# Reading a minibinder's interface with an ArsR family regulator

A lone tryptophan sits on a strand of the target, an ArsR family transcriptional regulator from Limnoglobus roseus. It belongs to a binding site that spans this strand and a neighbouring helical surface rich in leucine and alanine.

Target sequence: MTDYQNARSLAEQLTALGEPTRLRIVAAIASTGPAAGPAAVGVLAERLALPLMNTSHHLGVLKGAGILIDRREGRSVVYSFAPGVFVPSRKDDELGTLHFGEWRISIGRTAGE

The binder has 63 residues and meets the site with two helices and the loop between them.

Starting binder sequence: STAEKIKKFSETPADLDILPKMIKLSNRLVKAFLNNDGGEKDEEIKELEKEMEELEKEVLASQ

Structure prediction before any mutation:
Amino acid sequence: MTDYQNARSLAEQLTALGEPTRLRIVAAIASTGPAAGPAAVGVLAERLALPLMNTSHHLGVLKGAGILIDRREGRSVVYSFAPGVFVPSRKDDELGTLHFGEWRISIGRTAGE
Amino acid sequence: STAEKIKKFSETPADLDILPKMIKLSNRLVKAFLNNDGGEKDEEIKELEKEMEELEKEVLASQ
């Protein structure tokens, strides 16, 4: 087991991503542009037809797992991928990949609905 | 190895119908691998690897 520490970190990220609503949020952020630009909590909640508080909670979980970071932009809190986590794809069959050390999780092109 | 199989599986593109299933299955495999003291999880790992291969075939067939 050459990557025990990396496997433990991966399990934490997979736990955060193993919830369908959180995956919808991740895919929505990934689909905002080629570089997956920042998204405001209210925009995400409206786009996904989710209650604002539920969306904010899920974003907090994703932040706690190191997948997203937040910042204030004026009066809004916006979320984006943590540095190096999301790599957009030019392939037709995927939006891009999530990188956790040497592990990659591919998000299919249709995931951004 | 199991680690290589999980890596290859997670790199297979999937839509939102399938991606949560792939992620949950990968997480179960990773946790079984981490807790395989003296091989006690060997049978579970084999079963999960079979499930992973079956799901991967379904994903590739739907493309």
């Amino acid at each position: 087991m050459t990557d025990y520490q990396n496997a433990r970190s991966l399990a934490e990220q997979l736990t955060a991503l193993g919830e369908p609503t959180r995956l919808r949020i991740v895919a929505a952020i990934a689909s905002t542009g080629p570089a997956a630009g920042p998204a405001a909590v209210g925009v995400l909640a409206e786009r996904l037809a989710l209650p604002l508080m539920n969306t904010s909670h899920h974003l907090g979980v994703l932040k706690g797992a190191g997948i997203l970071i937040d910042r204030r932009e004026g009066r809004s809190v916006v979320y984006s991928f943590a540095p190096g986590v999301f790599v957009p794809s030019r392939k037709d069959d995927e939006l891009g990949t999530l990188h956790f050390g040497e592990w990659r999780i591919s998000i299919g092109r249709t995931a951004g609905e | 190895s199991t680690a290589e199989k999980i890596k290859k599986f997670s790199e297979t593109p999937a839509d939102l119908d399938i991606l949560p299933k792939m992620i949950k299955l990968s997480n179960r495999l990773v946790k079984a691998f981490l807790n395989n003291d003296g091989g006690e999880k060997d049978e579970e790992i084999k079963e999960l690897e079979k499930e992973m291969e079956e799901l991967e075939k379904e994903v590739l067939a739907s493309q």

All structures here are computed, and every change in binding is an estimate drawn from them that no experiment has checked.

## Trial 1: Asn27Arg and Leu34Trp

Q: On the binder's second helix, Asn27 touches target Leu14 and hydrogen-bonds to Thr15, while binder Leu34 rests against target Tyr4, Ala7 and Arg8. What happens when Asn27Arg and Leu34Trp enlarge both?

A: Predicted affinity is about the same, and the starting design stays. The arginine lies against target Leu14 and Thr15 without the hydrogen bond, and the tryptophan trades target Arg8 for Asp3. Contacts elsewhere with target Leu23 and Ala11 lapse, so the added bulk seems only to rearrange the interface.

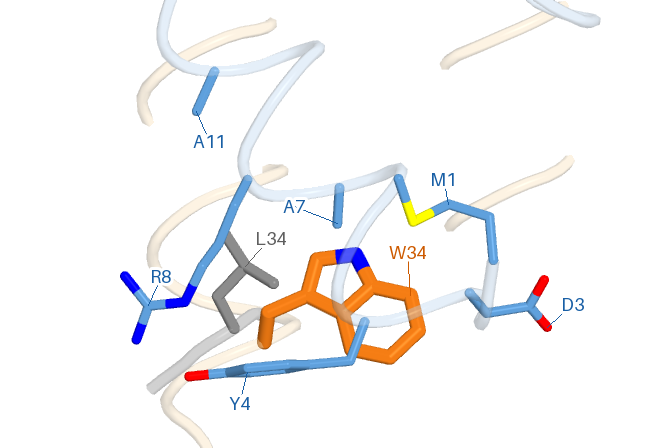
Binder Leu34Trp beside target Asp3, Tyr4, Ala7 and Arg8, with the old side chain gray, the new one orange and target residues blue. Dashes in these pictures mark polar contacts in a single prediction; the description keeps to bonds found in a majority of the models.

## Trial 2: Glu11Val

Q: Glu11, at the end of the binder's first helix, lies against target Arg104. How does the shorter, nonpolar side chain of Glu11Val compare?

A: Predicted affinity falls. The variant cannot be placed reliably on the target, so its contacts offer no explanation. Valine's poor fit to helices and the loss of a negative charge beside an arginine are both possible causes.

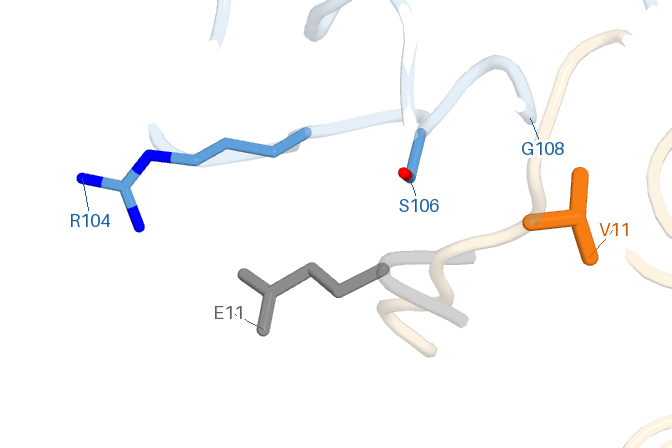
Binder Glu11Val, overlaid on the earlier pose, with target Arg104, Ser106 and Gly108.

## Trial 3: Lys7Glu

Q: Binder Lys7, in the first helix, leans on target Trp103 and sits near another positive charge, target Arg104. What does reversing its charge with Lys7Glu do?

A: Predicted affinity falls, and the binding arrangement becomes uncertain. Perhaps lysine's long chain suits the tryptophan ring, or glutamate merely exchanges one repulsion for another, since target Glu102 is also nearby.

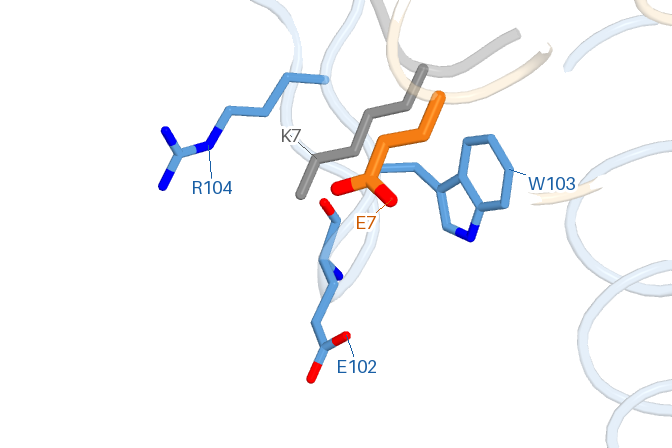
Binder Lys7Glu with target Glu102, Trp103 and Arg104.

## Trial 4: Pro20Leu

Q: Binder Pro20, early in the second helix, touches the target's own Pro20 and Leu23. What follows from Pro20Leu?

A: Predicted affinity rises sharply, and this becomes the best design so far. Leucine keeps both contacts and also reaches target Gly18 and Glu19. Binder Leu19 and Met22 now meet target Ile105, and binder Ser26 meets Trp103, while binder Lys7, Glu11 and Pro13 lose their packing against the strand. Leucine probably covers this patch more fully, and it restores the backbone NH that proline lacks, which may steady the helix.

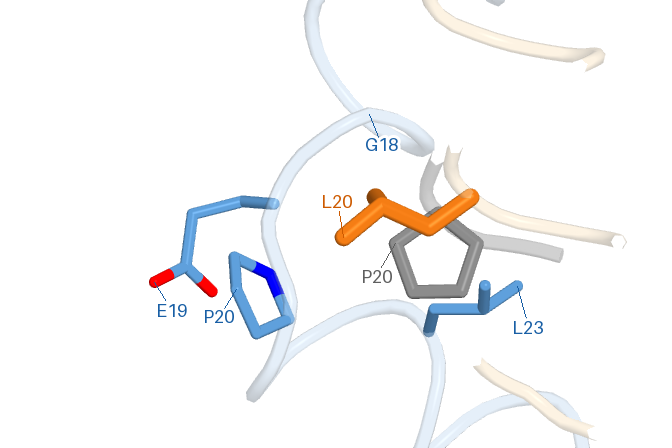
Binder Pro20Leu with target Gly18, Glu19, Pro20 and Leu23.

## Trial 5: Ser10Leu and Lys31Arg

Q: With Pro20Leu carried forward, Ser10 in the binder's first helix only grazes target Ser106, and Lys31 in its second hydrogen-bonds to target Thr15. How do Ser10Leu and Lys31Arg fare together?

A: The pair raises predicted affinity, and both mutations join the best design so far. The leucine sits against target Ile105 and forms a backbone hydrogen bond with Ser106. The arginine keeps the Thr15 bond, touches target Ala11 and bonds to its backbone.

Binder Lys7 regains target Trp103 and forms a salt bridge with Glu102, and binder Glu11 returns to Arg104, while the second helix gives up its recent contacts with Ile105 and Trp103. Nonpolar packing and extra hydrogen bonding could each contribute, so neither mutation can take the credit alone.

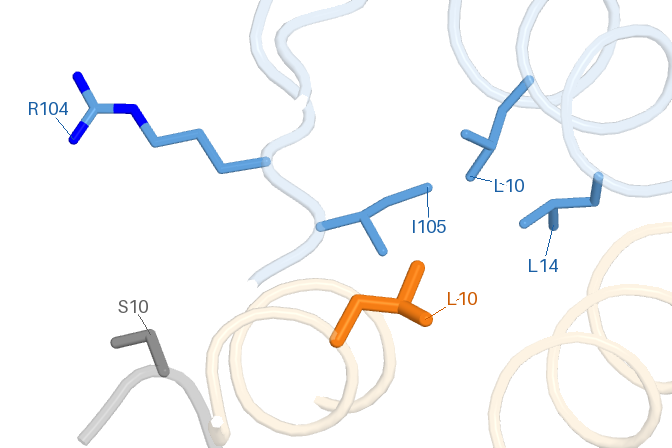
Binder Ser10Leu, with the old binder overlaid on the new pose, beside target Leu10, Leu14, Arg104 and Ile105.

## Trial 6: Glu11Trp

Q: Binder Glu11 now touches target Arg104, and its backbone hydrogen-bonds to Ser106. What does a large aromatic ring, through Glu11Trp, do here?

A: Predicted affinity falls steeply. The binder shifts, bringing the tryptophan against target Ala27 and Ile107, with a backbone bond to Gly108. Other contacts form too, but binder Lys7 loses target Glu102 and Trp103, and binder Leu10 loses Ile105. The new contacts apparently cannot make up for displacing the first helix. As valine also lowered predicted affinity, glutamate may be particularly suited to lying beside Arg104.

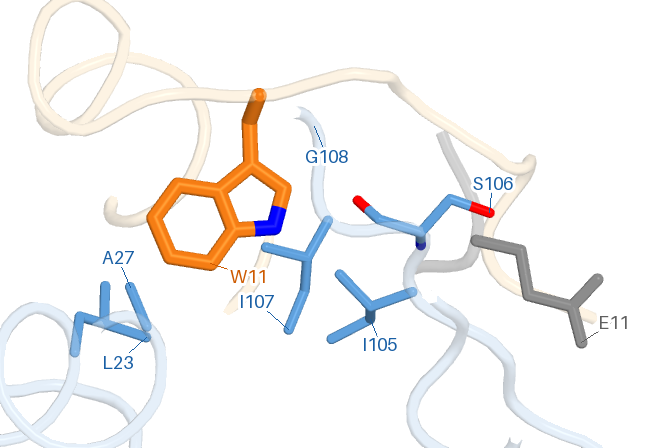
Binder Glu11Trp, with the old binder overlaid on the new pose, near target Ala27, Ser106, Ile107 and Gly108.

## Trial 7: Ala3Phe

Q: Ala3, near the start of the binder's first helix, hardly reaches target Asp3 and Trp103. What changes with Ala3Phe?

A: Predicted affinity holds roughly level, and the mutation is not kept. Phenylalanine does settle against target Asp3, Ala7 and Trp103, so the contacts alone do not explain the lack of a gain.

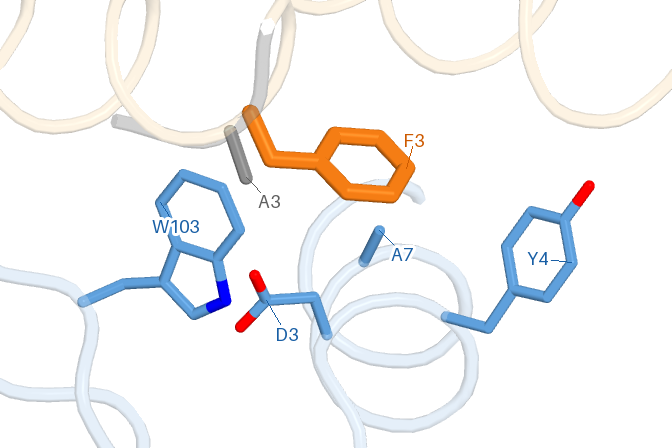
Binder Ala3Phe with target Asp3, Tyr4, Ala7 and Trp103.

## Trial 8: Asp15Thr

Q: In the binder's loop, Asp15 brushes target Thr110. What is the effect of removing its charge with Asp15Thr?

A: There is little change in predicted affinity, and aspartate stays. Threonine makes the same faint contact, while the bond from binder Glu11 to target Ser106 disappears. This loop side chain probably contributes little to the interface.

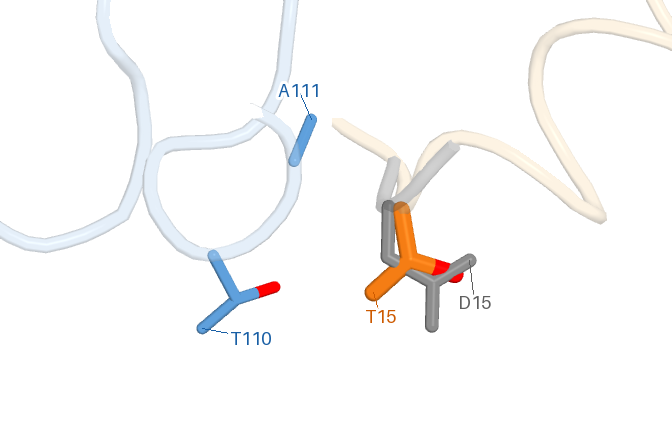
Binder Asp15Thr with target Thr110 and Ala111.

## Trial 9: Asn27Leu

Q: Binder Asn27 still touches target Leu14 and hydrogen-bonds to Thr15. How does Asn27Leu, similar in size but nonpolar, compare?

A: The two come out about even in predicted affinity, so asparagine remains. Leucine contacts target Ala11, Leu14 and Thr15, but binder Arg31 loses its hold on Ala11, and binder Lys24 leaves target Gly18. New packing may offset the lost interactions. Together with the earlier arginine variant, this suggests a tolerant position.

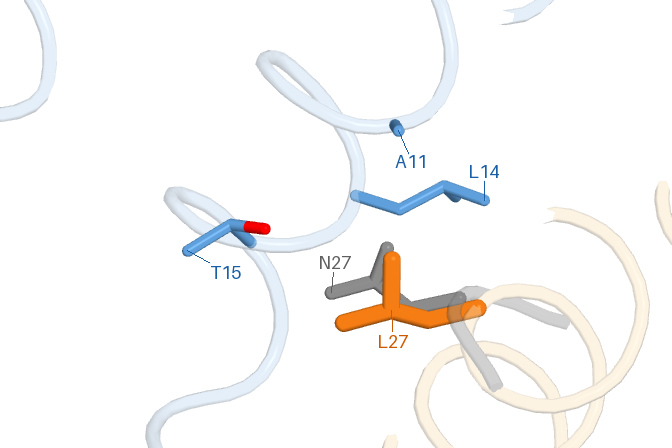
Binder Asn27Leu with target Ala11, Leu14 and Thr15.

## Trial 10: Ile23Trp

Q: Ile23, on the binder's second helix, nestles among target Leu14, Leu17 and Leu23. How does this nonpolar patch respond to Ile23Trp?

A: The result is a large fall in predicted affinity. Tryptophan keeps those leucines and adds target Ile105 and Ile107. However, binder Glu11 and Pro13 lose target Ser106, and the backbone bond of binder Ala14 moves from target Gly108 to Arg109. The ring is probably too bulky to fit without pushing the loop out of alignment with the strand.

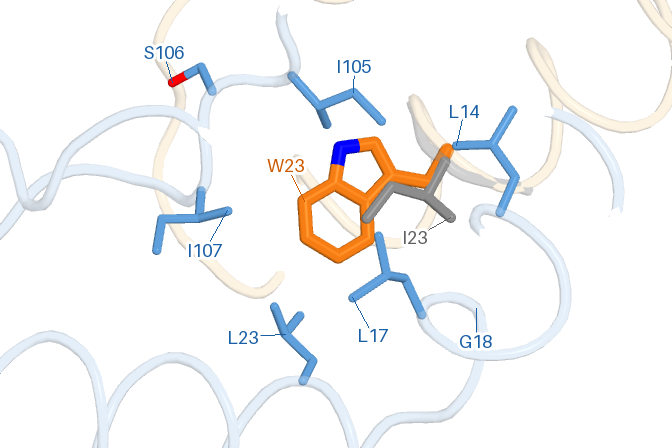
Binder Ile23Trp among target Leu14, Leu17, Leu23, Ile105 and Ile107.

## Trial 11: Leu16Ile

Q: Leu16 begins the binder's second helix and lies against target Leu23, Arg24 and Ala27. What happens when Leu16Ile moves the side chain's branch point?

A: Predicted affinity scarcely moves, and leucine is retained. Isoleucine touches only target Leu23, which suggests that reaching Arg24 and Ala27 adds little.

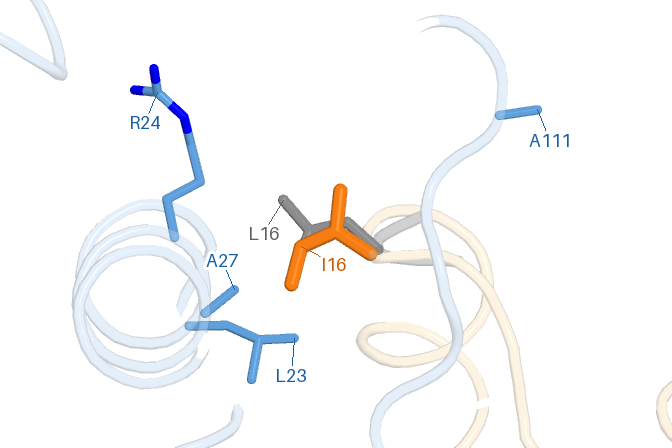
Binder Leu16Ile with target Leu23, Arg24 and Ala27.

## Trial 12: Ala3Phe and Ser26Ala

Q: Binder Ala3 skims target Asp3 and Trp103, and binder Ser26, in the second helix, just reaches target Leu14. What comes of combining Ala3Phe with Ser26Ala?

A: Predicted affinity is essentially unchanged, and neither is carried forward. Phenylalanine again meets target Asp3, Ala7 and Trp103, while alanine is as marginal against Leu14 as serine was. Since Ala3Phe alone was neutral, the serine hydroxyl appears dispensable.

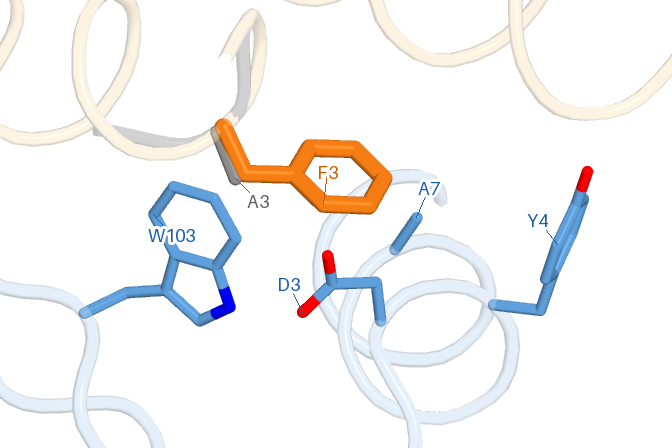
Binder Ala3Phe in the double mutant, beside target Asp3, Tyr4, Ala7 and Trp103.

## Trial 13: Ile6Gln and Thr12Ile

Q: Ile6 in the binder's first helix rests on target Trp103, and Thr12 in its loop lightly touches target Ser106. What if Ile6Gln makes one polar and Thr12Ile makes the other nonpolar?

A: Predicted affinity falls a long way, and no dependable arrangement of the complex emerges. Glutamine may cover the tryptophan poorly, or isoleucine may disturb the loop, but the two effects cannot be separated.

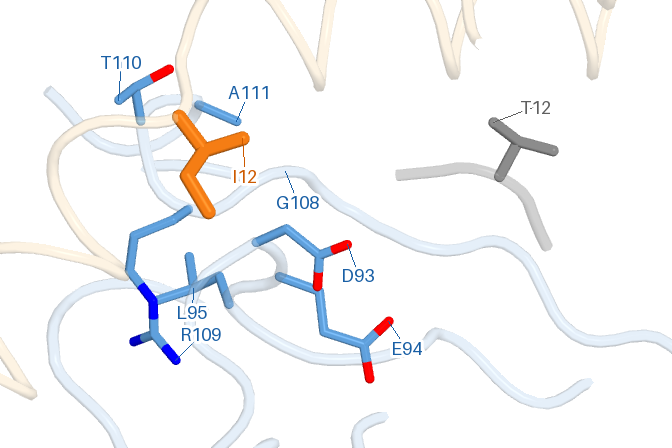
Binder Thr12Ile, overlaid on the earlier pose, near target Asp93, Glu94, Gly108 and Thr110.

## Trial 14: Leu10Phe

Q: Binder Leu10 contacts target Ile105 and shares a backbone hydrogen bond with Ser106. How does the aromatic alternative, Leu10Phe, do?

A: It lowers predicted affinity. Phenylalanine preserves both interactions and reaches target Leu14, but binder Glu11 loses target Arg104 and Ser106, and binder Pro13 also leaves Ser106. The wider ring may lift the adjoining residues off the strand.

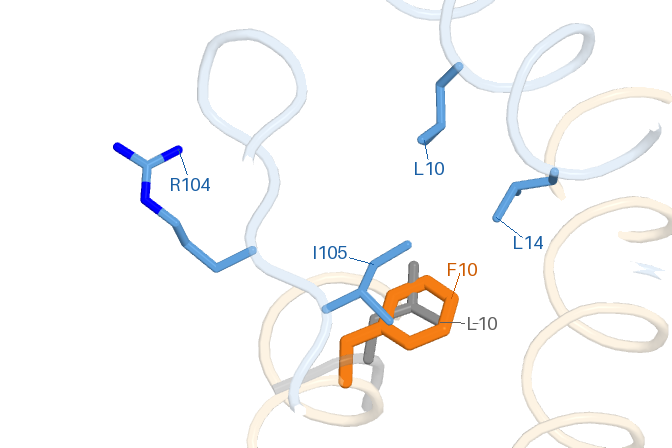
Binder Leu10Phe with target Leu10, Leu14, Arg104 and Ile105.

## Trial 15: Ala3Thr and Leu10Arg

Q: Binder Ala3 is at the fringe of target Asp3 and Trp103, while binder Leu10 engages Ile105 and Ser106. Where do Ala3Thr and Leu10Arg lead?

A: Predicted affinity falls, and the binder changes position. Threonine touches target Leu10, but arginine finds no stable partner. The second helix gains contacts, while binder Lys7 and Glu11 lose theirs with target Glu102, Trp103 and Arg104. A charge at a nonpolar spot is a plausible cause, though the threonine may share responsibility.

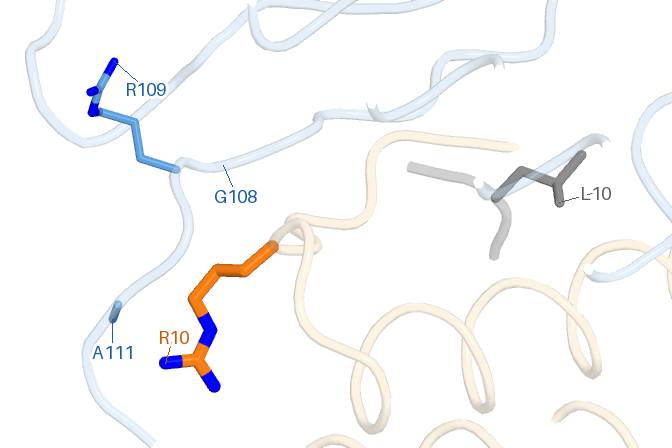
Binder Leu10Arg, with the old binder overlaid on the new pose, near target Gly108, Arg109 and Ala111.

## Trial 16: Leu20Lys

Q: Binder Leu20 covers target Gly18, Glu19, Pro20 and Leu23. What does Leu20Lys do by placing a positive charge near that glutamate?

A: Predicted affinity falls sharply. Lysine keeps only target Pro20 and forms no salt bridge with Glu19, and binder Lys24 loses target Gly18. Lysine has a backbone NH just as leucine does, so relief from proline seems insufficient, and nonpolar coverage probably matters here.

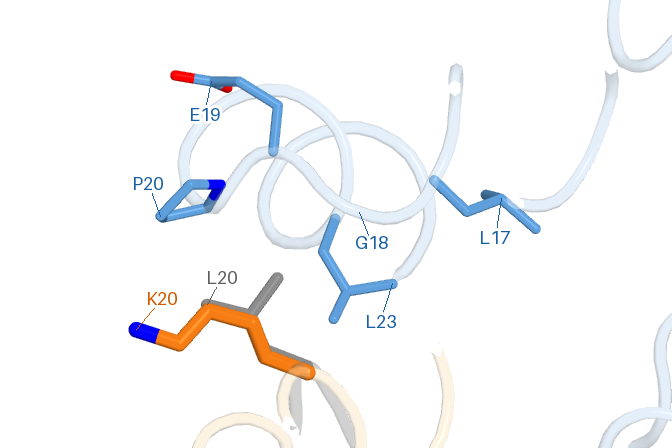
Binder Leu20Lys with target Gly18, Glu19, Pro20 and Leu23.

## The final design and what the target wants

The best design overall comes from trial 5. It carries Ser10Leu, Pro20Leu and Lys31Arg, and its predicted affinity is far above that of the start, with a confidently modelled interface.

Final binder sequence: STAEKIKKFLETPADLDILLKMIKLSNRLVRAFLNNDGGEKDEEIKELEKEMEELEKEVLASQ

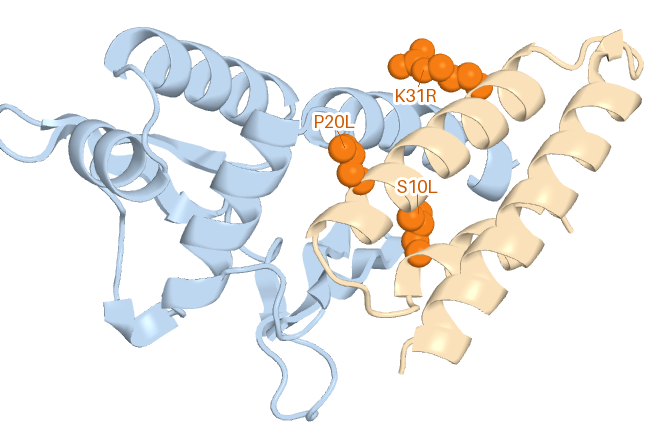
The final complex, with the target pale blue, the binder pale orange and the side chains from Ser10Leu, Pro20Leu and Lys31Arg as orange spheres.

Against the target's helical surface, the predictions favor medium-sized aliphatic side chains. The clearest cases are leucine at binder position 20, covering target Gly18 to Pro20 and Leu23, and isoleucine at position 23, among the target's leucines. Binder Leu16, Leu19, Val30, Phe33 and Leu34 extend this nonpolar face, and Arg31 supplies hydrogen bonds, although its separate contribution is unknown.

Along the target's strand, the predictions favor keeping binder Ile6 and Lys7 on Trp103, with the lysine paired to Glu102, binder Leu10 on Ile105, and binder Glu11 beside Arg104. Backbone hydrogen bonds from binder positions 10 and 14 to target Ser106 and Gly108 appear to align this segment.

Binder positions 3, 15, 16, 26 and 27 tolerate some change without predicted benefit. The changes to avoid are aromatic bulk at 10, 11 or 23, valine at 11, glutamate at 7, proline or lysine at 20, the pairing of Ile6Gln with Thr12Ile, and probably arginine at 10. In these models, a larger side chain is a poor trade when its new contacts cost the binder its fit along the strand.